Mutating a minibinder against a GntR-type protein

The target was an HTH gntR-type domain-containing protein from Streptomycetaceae.

Target sequence: MMSERIDRLVEHIRRVVQDGSWPVGAVLNRTSMQVRFRESEWVVQEAVLILRQQGVLEMRPGVGVRPKQQGRTWRRAECPHLKWVRTATVVRERITAGRYRPGDCIPPARALAAELGAHYQTVRTGLLHLEEEGLLTRSGTRWCVAGAPPARPAPAAAGRRPAT

Starting binder sequence: MSELLEKFSPEQRKVLEKLSPEEFEELMRDPDGITAAAMLRKYSDLSEEEQARKLREYVSRYAPYAAMARWLSQ

Modelled complex:
């Protein structure tokens, strides 16, 4: 049972490394490994030991683990840059999915921070970067999705509106 | 890849063509090329080379973190 979970995780991580799904230079600490692979601390610890012995993963104490021989850059999952990029990624995905439409103001950064379980400063930094990229614009105290909203029908003062 | 390019104007395609294949592939990992489209729209009054430089900067500095963030959300 426990060894079966360990063996399954070892095989899963091997596939993730072999197929290149583990992003180049991406580093996970033990907590992030548990979250990413949905396994307990014990199962992760044993699987990592096996994968290190097999030359699949490498580890730096105090930093975390990554696939072996992935070059010079170690991008820790817990670094401040990744935290705000994750926020920006969520908002970007919501825009693509149509949840936030051109001209819509997105929720205030405090509301997004509460929703996402993130610090306010992290969310604000992510939104500032989306603004720099042109996906968001400031409108007063709010960020809004860039672009023109769909044309609104004229008010029905003349009674000329077609049925929708 | 060529299907994604159909969403861009001829002027925008000239900018995108200045990127290496690797840079272009990484840039387009964002859904529907949404970041590229936004940047090309926002910076459309800059020279083609300056627009390409902004896209390359995005790819080198931030896109790998965005890829990691998407992977961590699975």
């Amino acid at each position: 049972m426990m060894s079966e979970r360990i063996d399954r995780l070892v095989e899963h991580i091997r596939r993730v490394v072999q197929d290149g799904s583990w992003p180049v230079g991406a580093v996970l600490n033990r907590t992030s490994m548990q979250v990413r692979f949905r396994e307990s601390e014990w199962v992760v610890q044993e699987a990592v030991l096996i994968l290190r012995q097999q030359g699949v993963l490498e580890m730096r104490p105090g930093v975390g683990v990554r696939p072996k021989q992935q070059g010079r850059t170690w991008r820790r999952a817990e670094c401040p840059h990744l935290k705000w990029v994750r926020t920006a990624t969520v908002v970007r995905e919501r825009i693509t999915a149509g949840r936030y439409r051109p001209g819509d103001c997105i929720p205030p950064a405090r509301a997004l921070a509460a929703e996402l379980g993130a610090h306010y400063q992290t969310v604000r930094t992510g939104l500032l970067h989306l603004e720099e990229e042109g996906l968001l614009t400031r409108s007063g105290t709010r960020w809004c999705v860039a672009g023109a909203p769909p044309a609104r029908p004229a008010p029905a003062a003349a009674g000329r509106r077609p049925a929708t | 890849m060529s299907e994604l390019l159909e969403k861009f104007s001829p002027e925008q395609r000239k900018v995108l063509e200045k990127l290496s294949p690797e840079e272009f592939e990484e840039l387009m990992r964002d859904p529907d090329g949404i970041t590229a489209a936004a940047m090309l729209r926002k910076y459309s009054d800059l020279s083609e080379e300056e627009q390409a430089r902004k896209l390359r900067e995005y790819v080198s500095r931030y896109a790998p973190y965005a890829a990691m963030a998407r992977w961590l959300s699975q």

All structures and effects on binding described here were computed by a prediction model, and none was measured in the laboratory.

Trial 1 introduced A38->L/A67->Y into the starting binder, which served as the reference (the best design so far). The variant was predicted to bind far worse and could not be placed reliably on the target. Binder A38 had rested against target G134 and L135, where leucine may have been too large. Binder A67 had only grazed target P23, but its bulky replacement could also have interfered.

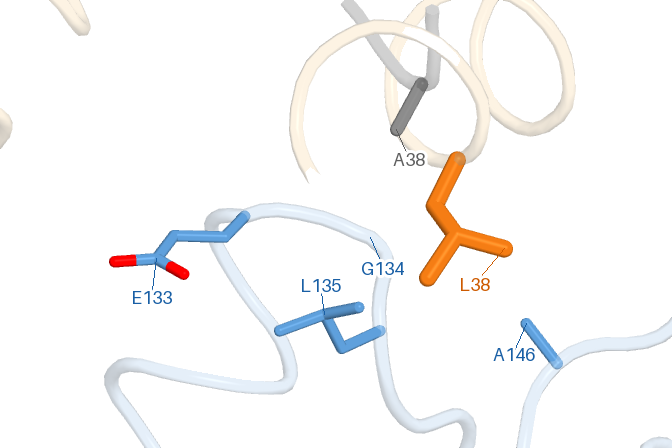
A38->L, with the old side chain in gray, the new in orange, and target E133, G134, L135 and A146 in blue. In every panel, a dashed line is a polar contact in that particular model; only those that persist from model to model count as bonds in the text.

Trial 2, P64->D/A66->V, was expected to hurt binding. Binder P64 had leaned on target R75, and the aspartate formed salt bridges with target R72 and R75, while valine at 66 remained as marginal as alanine. Elsewhere the binder lost packing on target W84 and R92 and a backbone hydrogen bond to R36, which may have outweighed the new charge pairs.

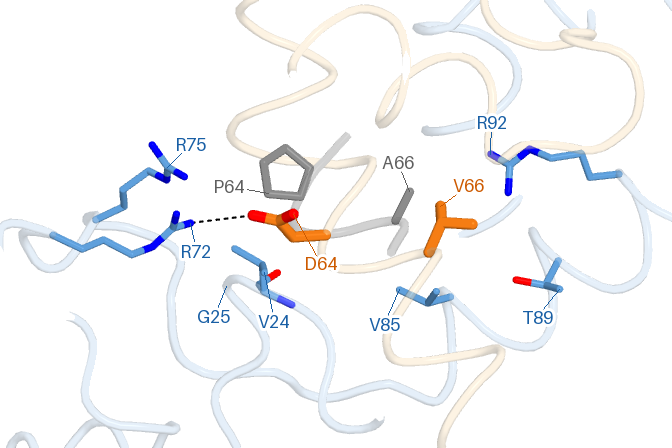
P64->D/A66->V with target G25, R72, R75, V85, T89 and R92.

With P31->I/M39->R, trial 3 was predicted to bind much worse, and no dependable complex emerged. Binder P31 had touched target T96, while binder M39 had both packed against target E133 and hydrogen-bonded to it, backbone to backbone. Arginine might seem a natural partner for glutamate, but it could have disturbed that close fit, or removing proline could have loosened the binder's loop.

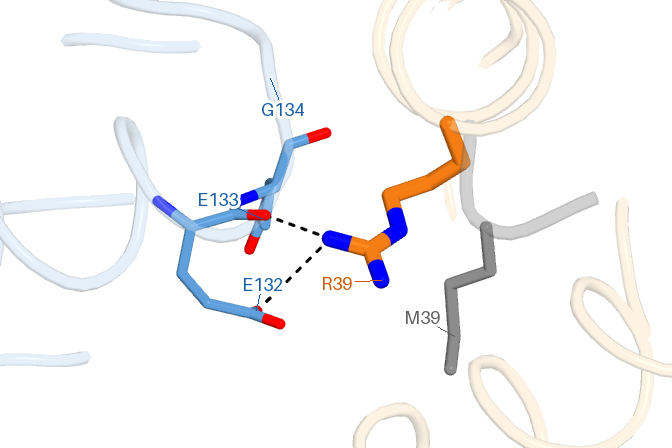
M39->R beside target E132, E133 and G134.

Trial 4 combined A66->F/M68->Y and was predicted to bind worse. Binder F66 found no lasting partner. Tyrosine at 68 kept methionine's contacts with target A26 and L82 but exchanged R75 and A77 for L28, so the added rings apparently bought little useful packing.

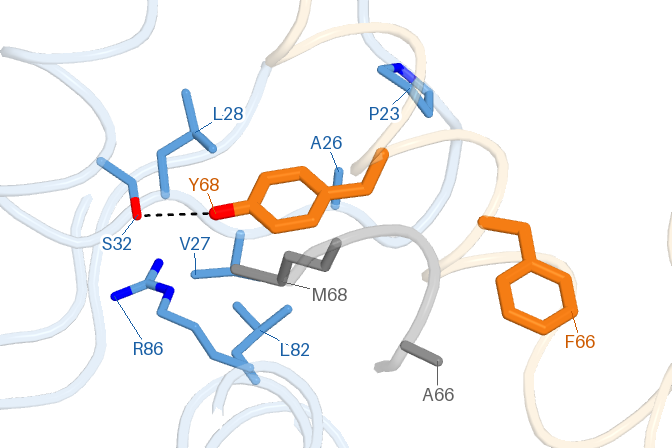
A66->F/M68->Y with target A26, L28, L82 and R86.

In trial 5, Y58->I/A66->Y was expected to help, and the variant became the reference. Isoleucine preserved the contact of binder position 58 with target E133, and tyrosine at 66 packed against target T89, which alanine had scarcely reached. The binder also shifted, its D30 forming a salt bridge with target R92 and its R61 replacing Y62 against target W84 and H129. The gain could have come from either mutation or from this rearrangement.

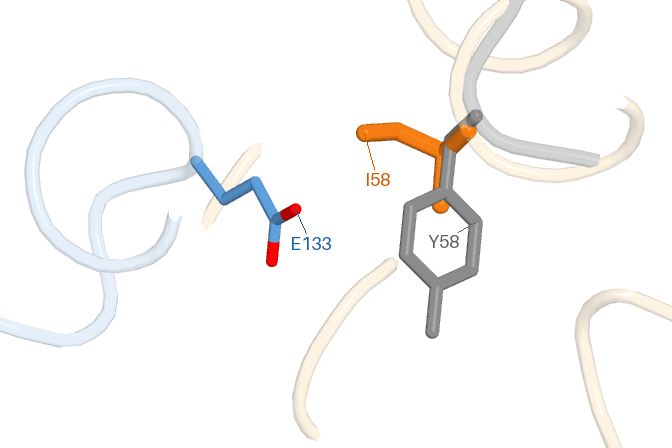
Y58->I near target E133, with the old binder laid onto the new pose.

Trial 6, M68->N/L72->I, left predicted binding about the same, and the reference was retained. Binder M68 had by now settled on target P23, whereas asparagine met target A26 and P80 and hydrogen-bonded to the backbone of V27. Isoleucine at 72 engaged target S32, V35 and R36, where leucine had made only glancing contacts. A fuller set of contacts thus brought no evident advantage.

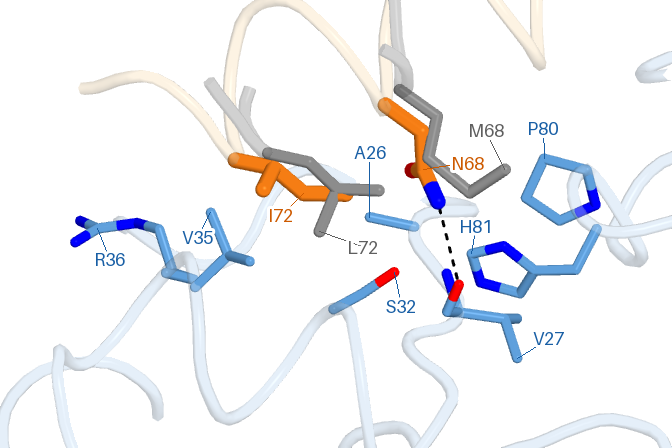
M68->N/L72->I among target A26, V27, S32, V35, R36 and P80.

The mutations of trial 7, D30->N/M39->Q, were expected to hurt. Neutral asparagine gave up the salt bridge from binder D30 to target R92. Glutamine at 39 hydrogen-bonded to the target backbone at E132 and E133, but the binder moved, and its K42 and Y43 lost their own bonds to that stretch. This was probably a poor exchange.

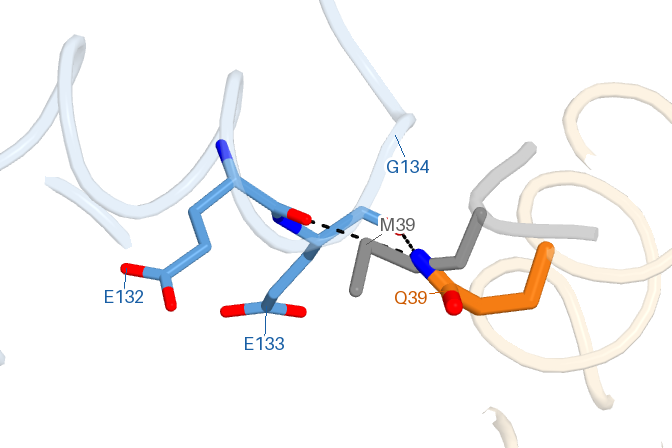
M39->Q with target E132, E133 and G134.

Trial 8 made K42->F/I58->V, and predicted binding was far worse, with no credible placement of the binder. Its K42 had donated a hydrogen bond to the backbone of target E131, which a phenylalanine side chain cannot do. Valine also shortened the side chain that had met target E133, so either change could have contributed.

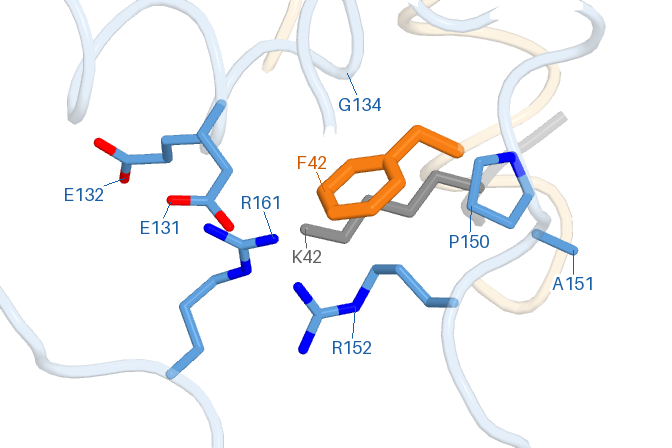
K42->F near target E131, E132 and G134.

Trial 9, W71->V/Q74->W, was predicted to bind worse. Binder W71 had covered a largely hydrophobic target patch comprising V16, W22, P23, L28, R36 and F37, of which valine reached only P23, L28 and R36. The new tryptophan at 74 took over part of that surface but lacked glutamine's hydrogen bonds to target R36 and R38. A ring at the chain's end appeared to be a poor substitute for one within the helix.

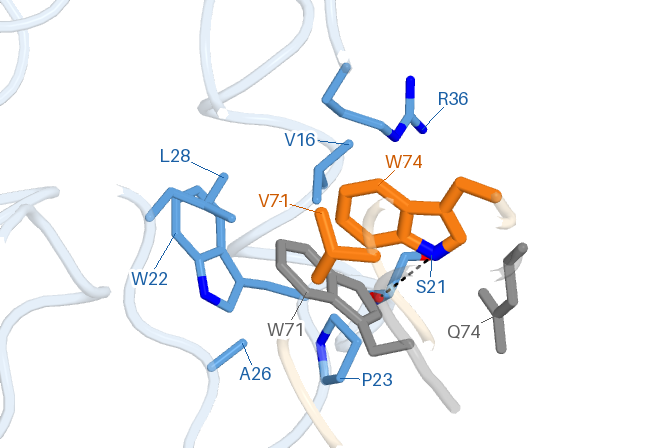
W71->V/Q74->W with target V16, W22, P23, L28 and R36.

For trial 10, Y62->Q/W71->F gave a design predicted to bind better, which became the reference. Phenylalanine retained most of tryptophan's patch and the backbone hydrogen bond to target R36, losing target F37 and adding S21. Glutamine at 62 surrendered tyrosine's hydrogen bonds to target R92 and E133, while a shift in pose paired binder R29 with target E133. The smaller ring seemed sufficient, although the contacts did not clearly explain the improvement.

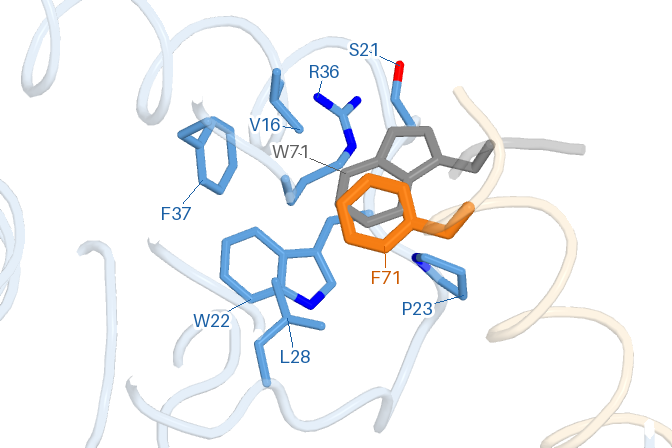
W71->F among target V16, S21, W22, P23, L28, R36 and F37.

Trial 11 tested I34->S/F71->S, which was expected to hurt greatly and left the binding pose uncertain. Binder I34 had lain against target R92, I95 and L135, and binder F71 against the patch around target W22. Small, polar serines presumably stripped hydrophobic packing from both areas at once.

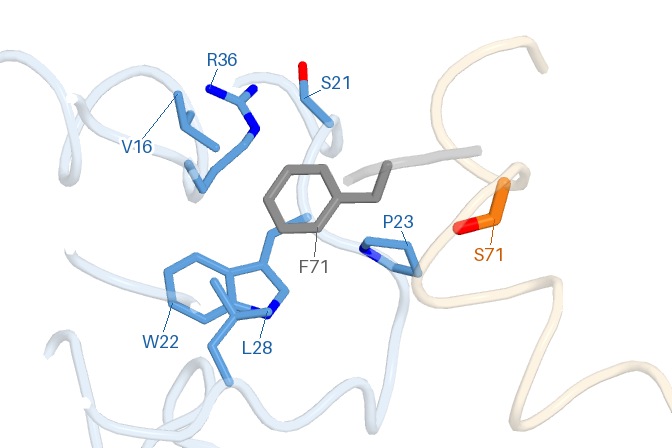
F71->S with target V16, W22, P23, L28 and R36, the variant laid onto the earlier design's pose.

Carrying D32->R/Y66->L, the design in trial 12 was predicted to bind far worse. Binder D32 had touched target T96, and binder Y66 had packed against target W84 and V85 while hydrogen-bonding to R92. Neither replacement held a steady contact. Leucine lacks tyrosine's reach and hydroxyl, and arginine reversed a charge in the loop, both plausible causes.

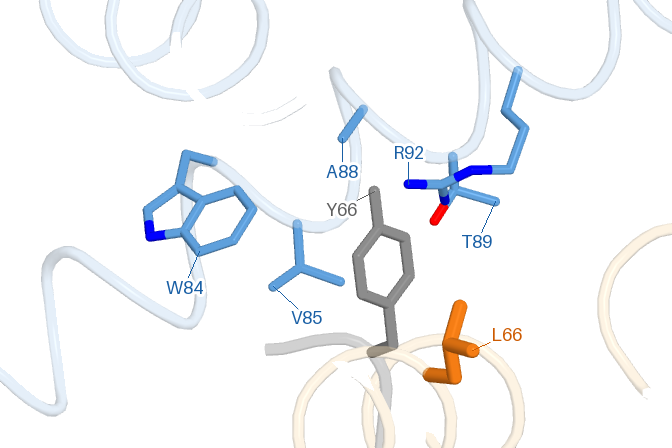
Y66->L beside target W84, V85, A88, T89 and R92.

Trial 13, R61->V/Q74->Y, was predicted to bind much worse. Valine removed the salt bridge from binder R61 to target E132, and tyrosine merely rested on target R36, to which glutamine had hydrogen-bonded. The loss of these polar links probably contributed.

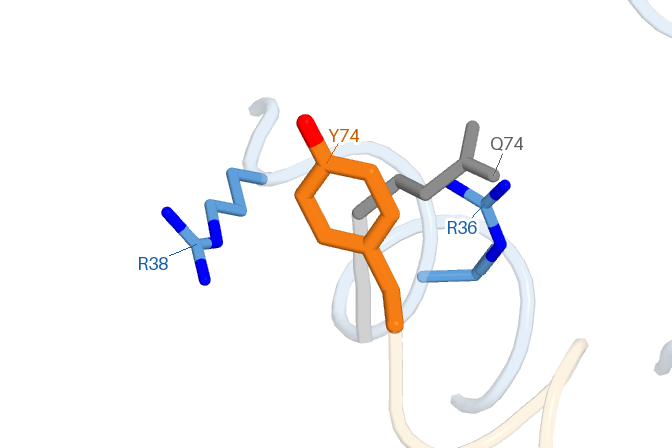
Q74->Y with target R36 and R38.

In trial 14, D32->H/M39->K was expected to hurt severely, and no trustworthy complex was obtained. The mutations replaced the binder residues that had met target T96 and E133. As in trial 3, a positive charge at 39 accompanied a large predicted loss despite the nearby glutamates, although each time a loop mutation came with it.

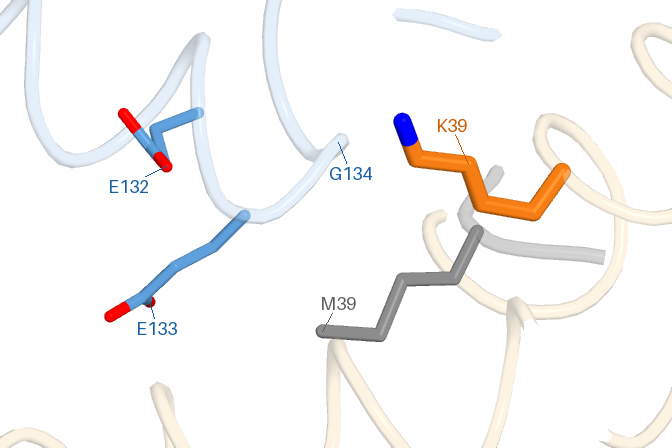
M39->K near target E132, E133 and G134.

Trial 15 introduced I58->Y/M68->L, was predicted to bind better, and supplied the new reference. The restored tyrosine hydrogen-bonded to target R92 and packed against E133, whereas isoleucine had touched target E132. Leucine at 68 kept target L82 but traded A26, L28 and P80 for R75 and A77, and binder P64 and Y65 also closed onto target R75. Both removing and restoring Y58 had now accompanied gains, suggesting that its value depended on its neighbors or that the partner mutations mattered more.

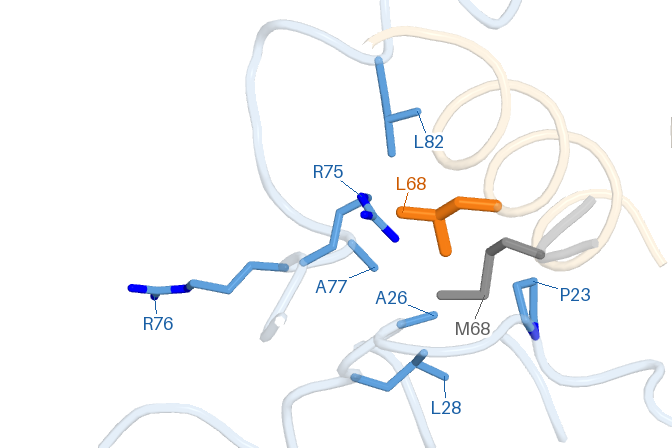
M68->L among target A26, L28, R75, A77 and L82.

With A38->L/F71->Y, trial 16 was predicted to bind far worse and yielded no reliable pose. Leucine at 38 again may have crowded target G134 and L135. Tyrosine at 71 added a hydroxyl to a ring lying on mostly nonpolar surface, a possible further cost that could not be separated.

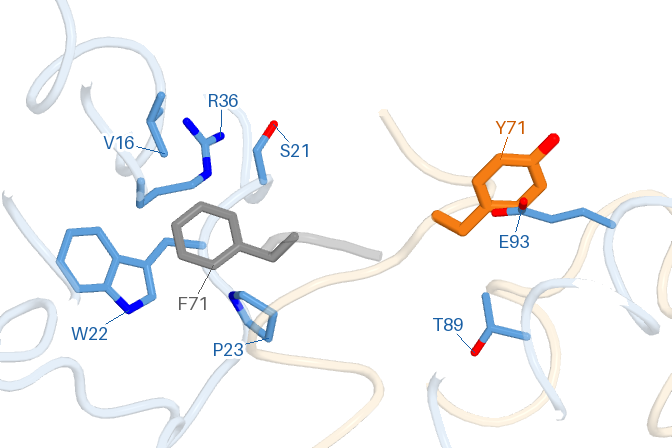
F71->Y with target V16, S21, W22, P23 and R36, the variant laid onto the earlier design's pose.

Trial 17, E48->P/A69->W, was expected to hurt and was not kept. Tryptophan extended alanine's contact with target R86 to V85 and T89, but binder P64 and Y65 came away from target R75, perhaps displaced by its bulk. Binder position 48 had no steady target contact either way, though proline could have affected its helix.

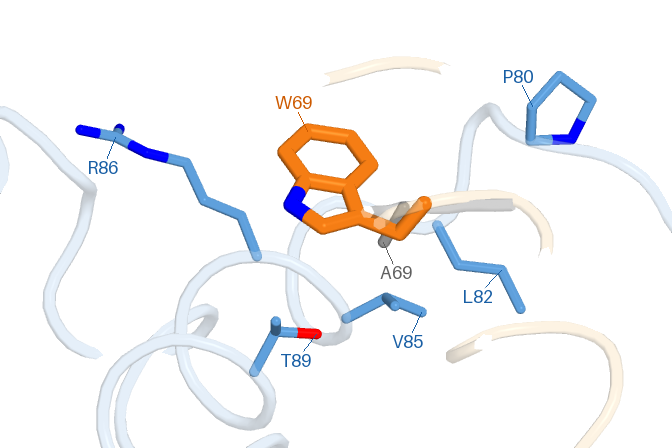
A69->W beside target P80, L82, V85, R86 and T89.

The best design was that of trial 15, predicted to bind far better than the start and differing from it by Y62->Q/A66->Y/M68->L/W71->F.

Final binder sequence: MSELLEKFSPEQRKVLEKLSPEEFEELMRDPDGITAAAMLRKYSDLSEEEQARKLREYVSRQAPYYALARFLSQ

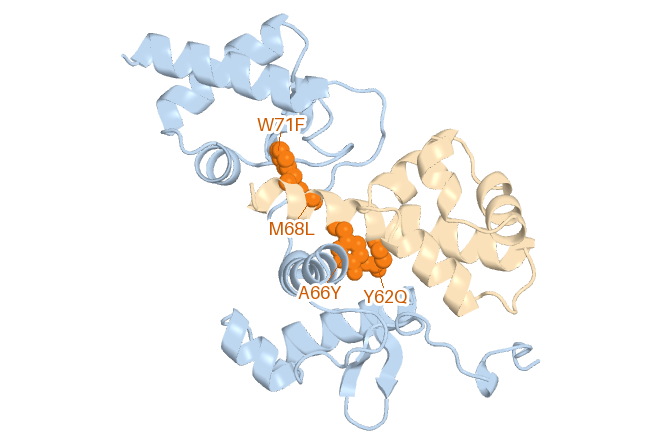
The final complex, with the target in pale blue, the binder in pale orange and the side chains that differ from the start as orange spheres.

Because mutations always came in pairs, preferences at single positions remained inferences. The predictions favored a nonpolar aromatic ring at binder position 71, with phenylalanine covering target V16, W22, P23 and L28. They also favored leucine at 68 beside binder Y65, against target R75 and L82, and tyrosines at 58 and 66, able both to pack and to hydrogen-bond around target R92 and E133.

Elsewhere in the binder, the predictions favored keeping hydrophobic I34 and M39 and a small A38 along target residues 133 to 135. The favored polar links were binder D30 to target R92, binder K42 to the backbone of target E131, and binder Q74 to target R36. They argued against bulk at binder positions 38 and 69, positive charge at 39, small side chains at 71, and new contacts obtained at the expense of established ones.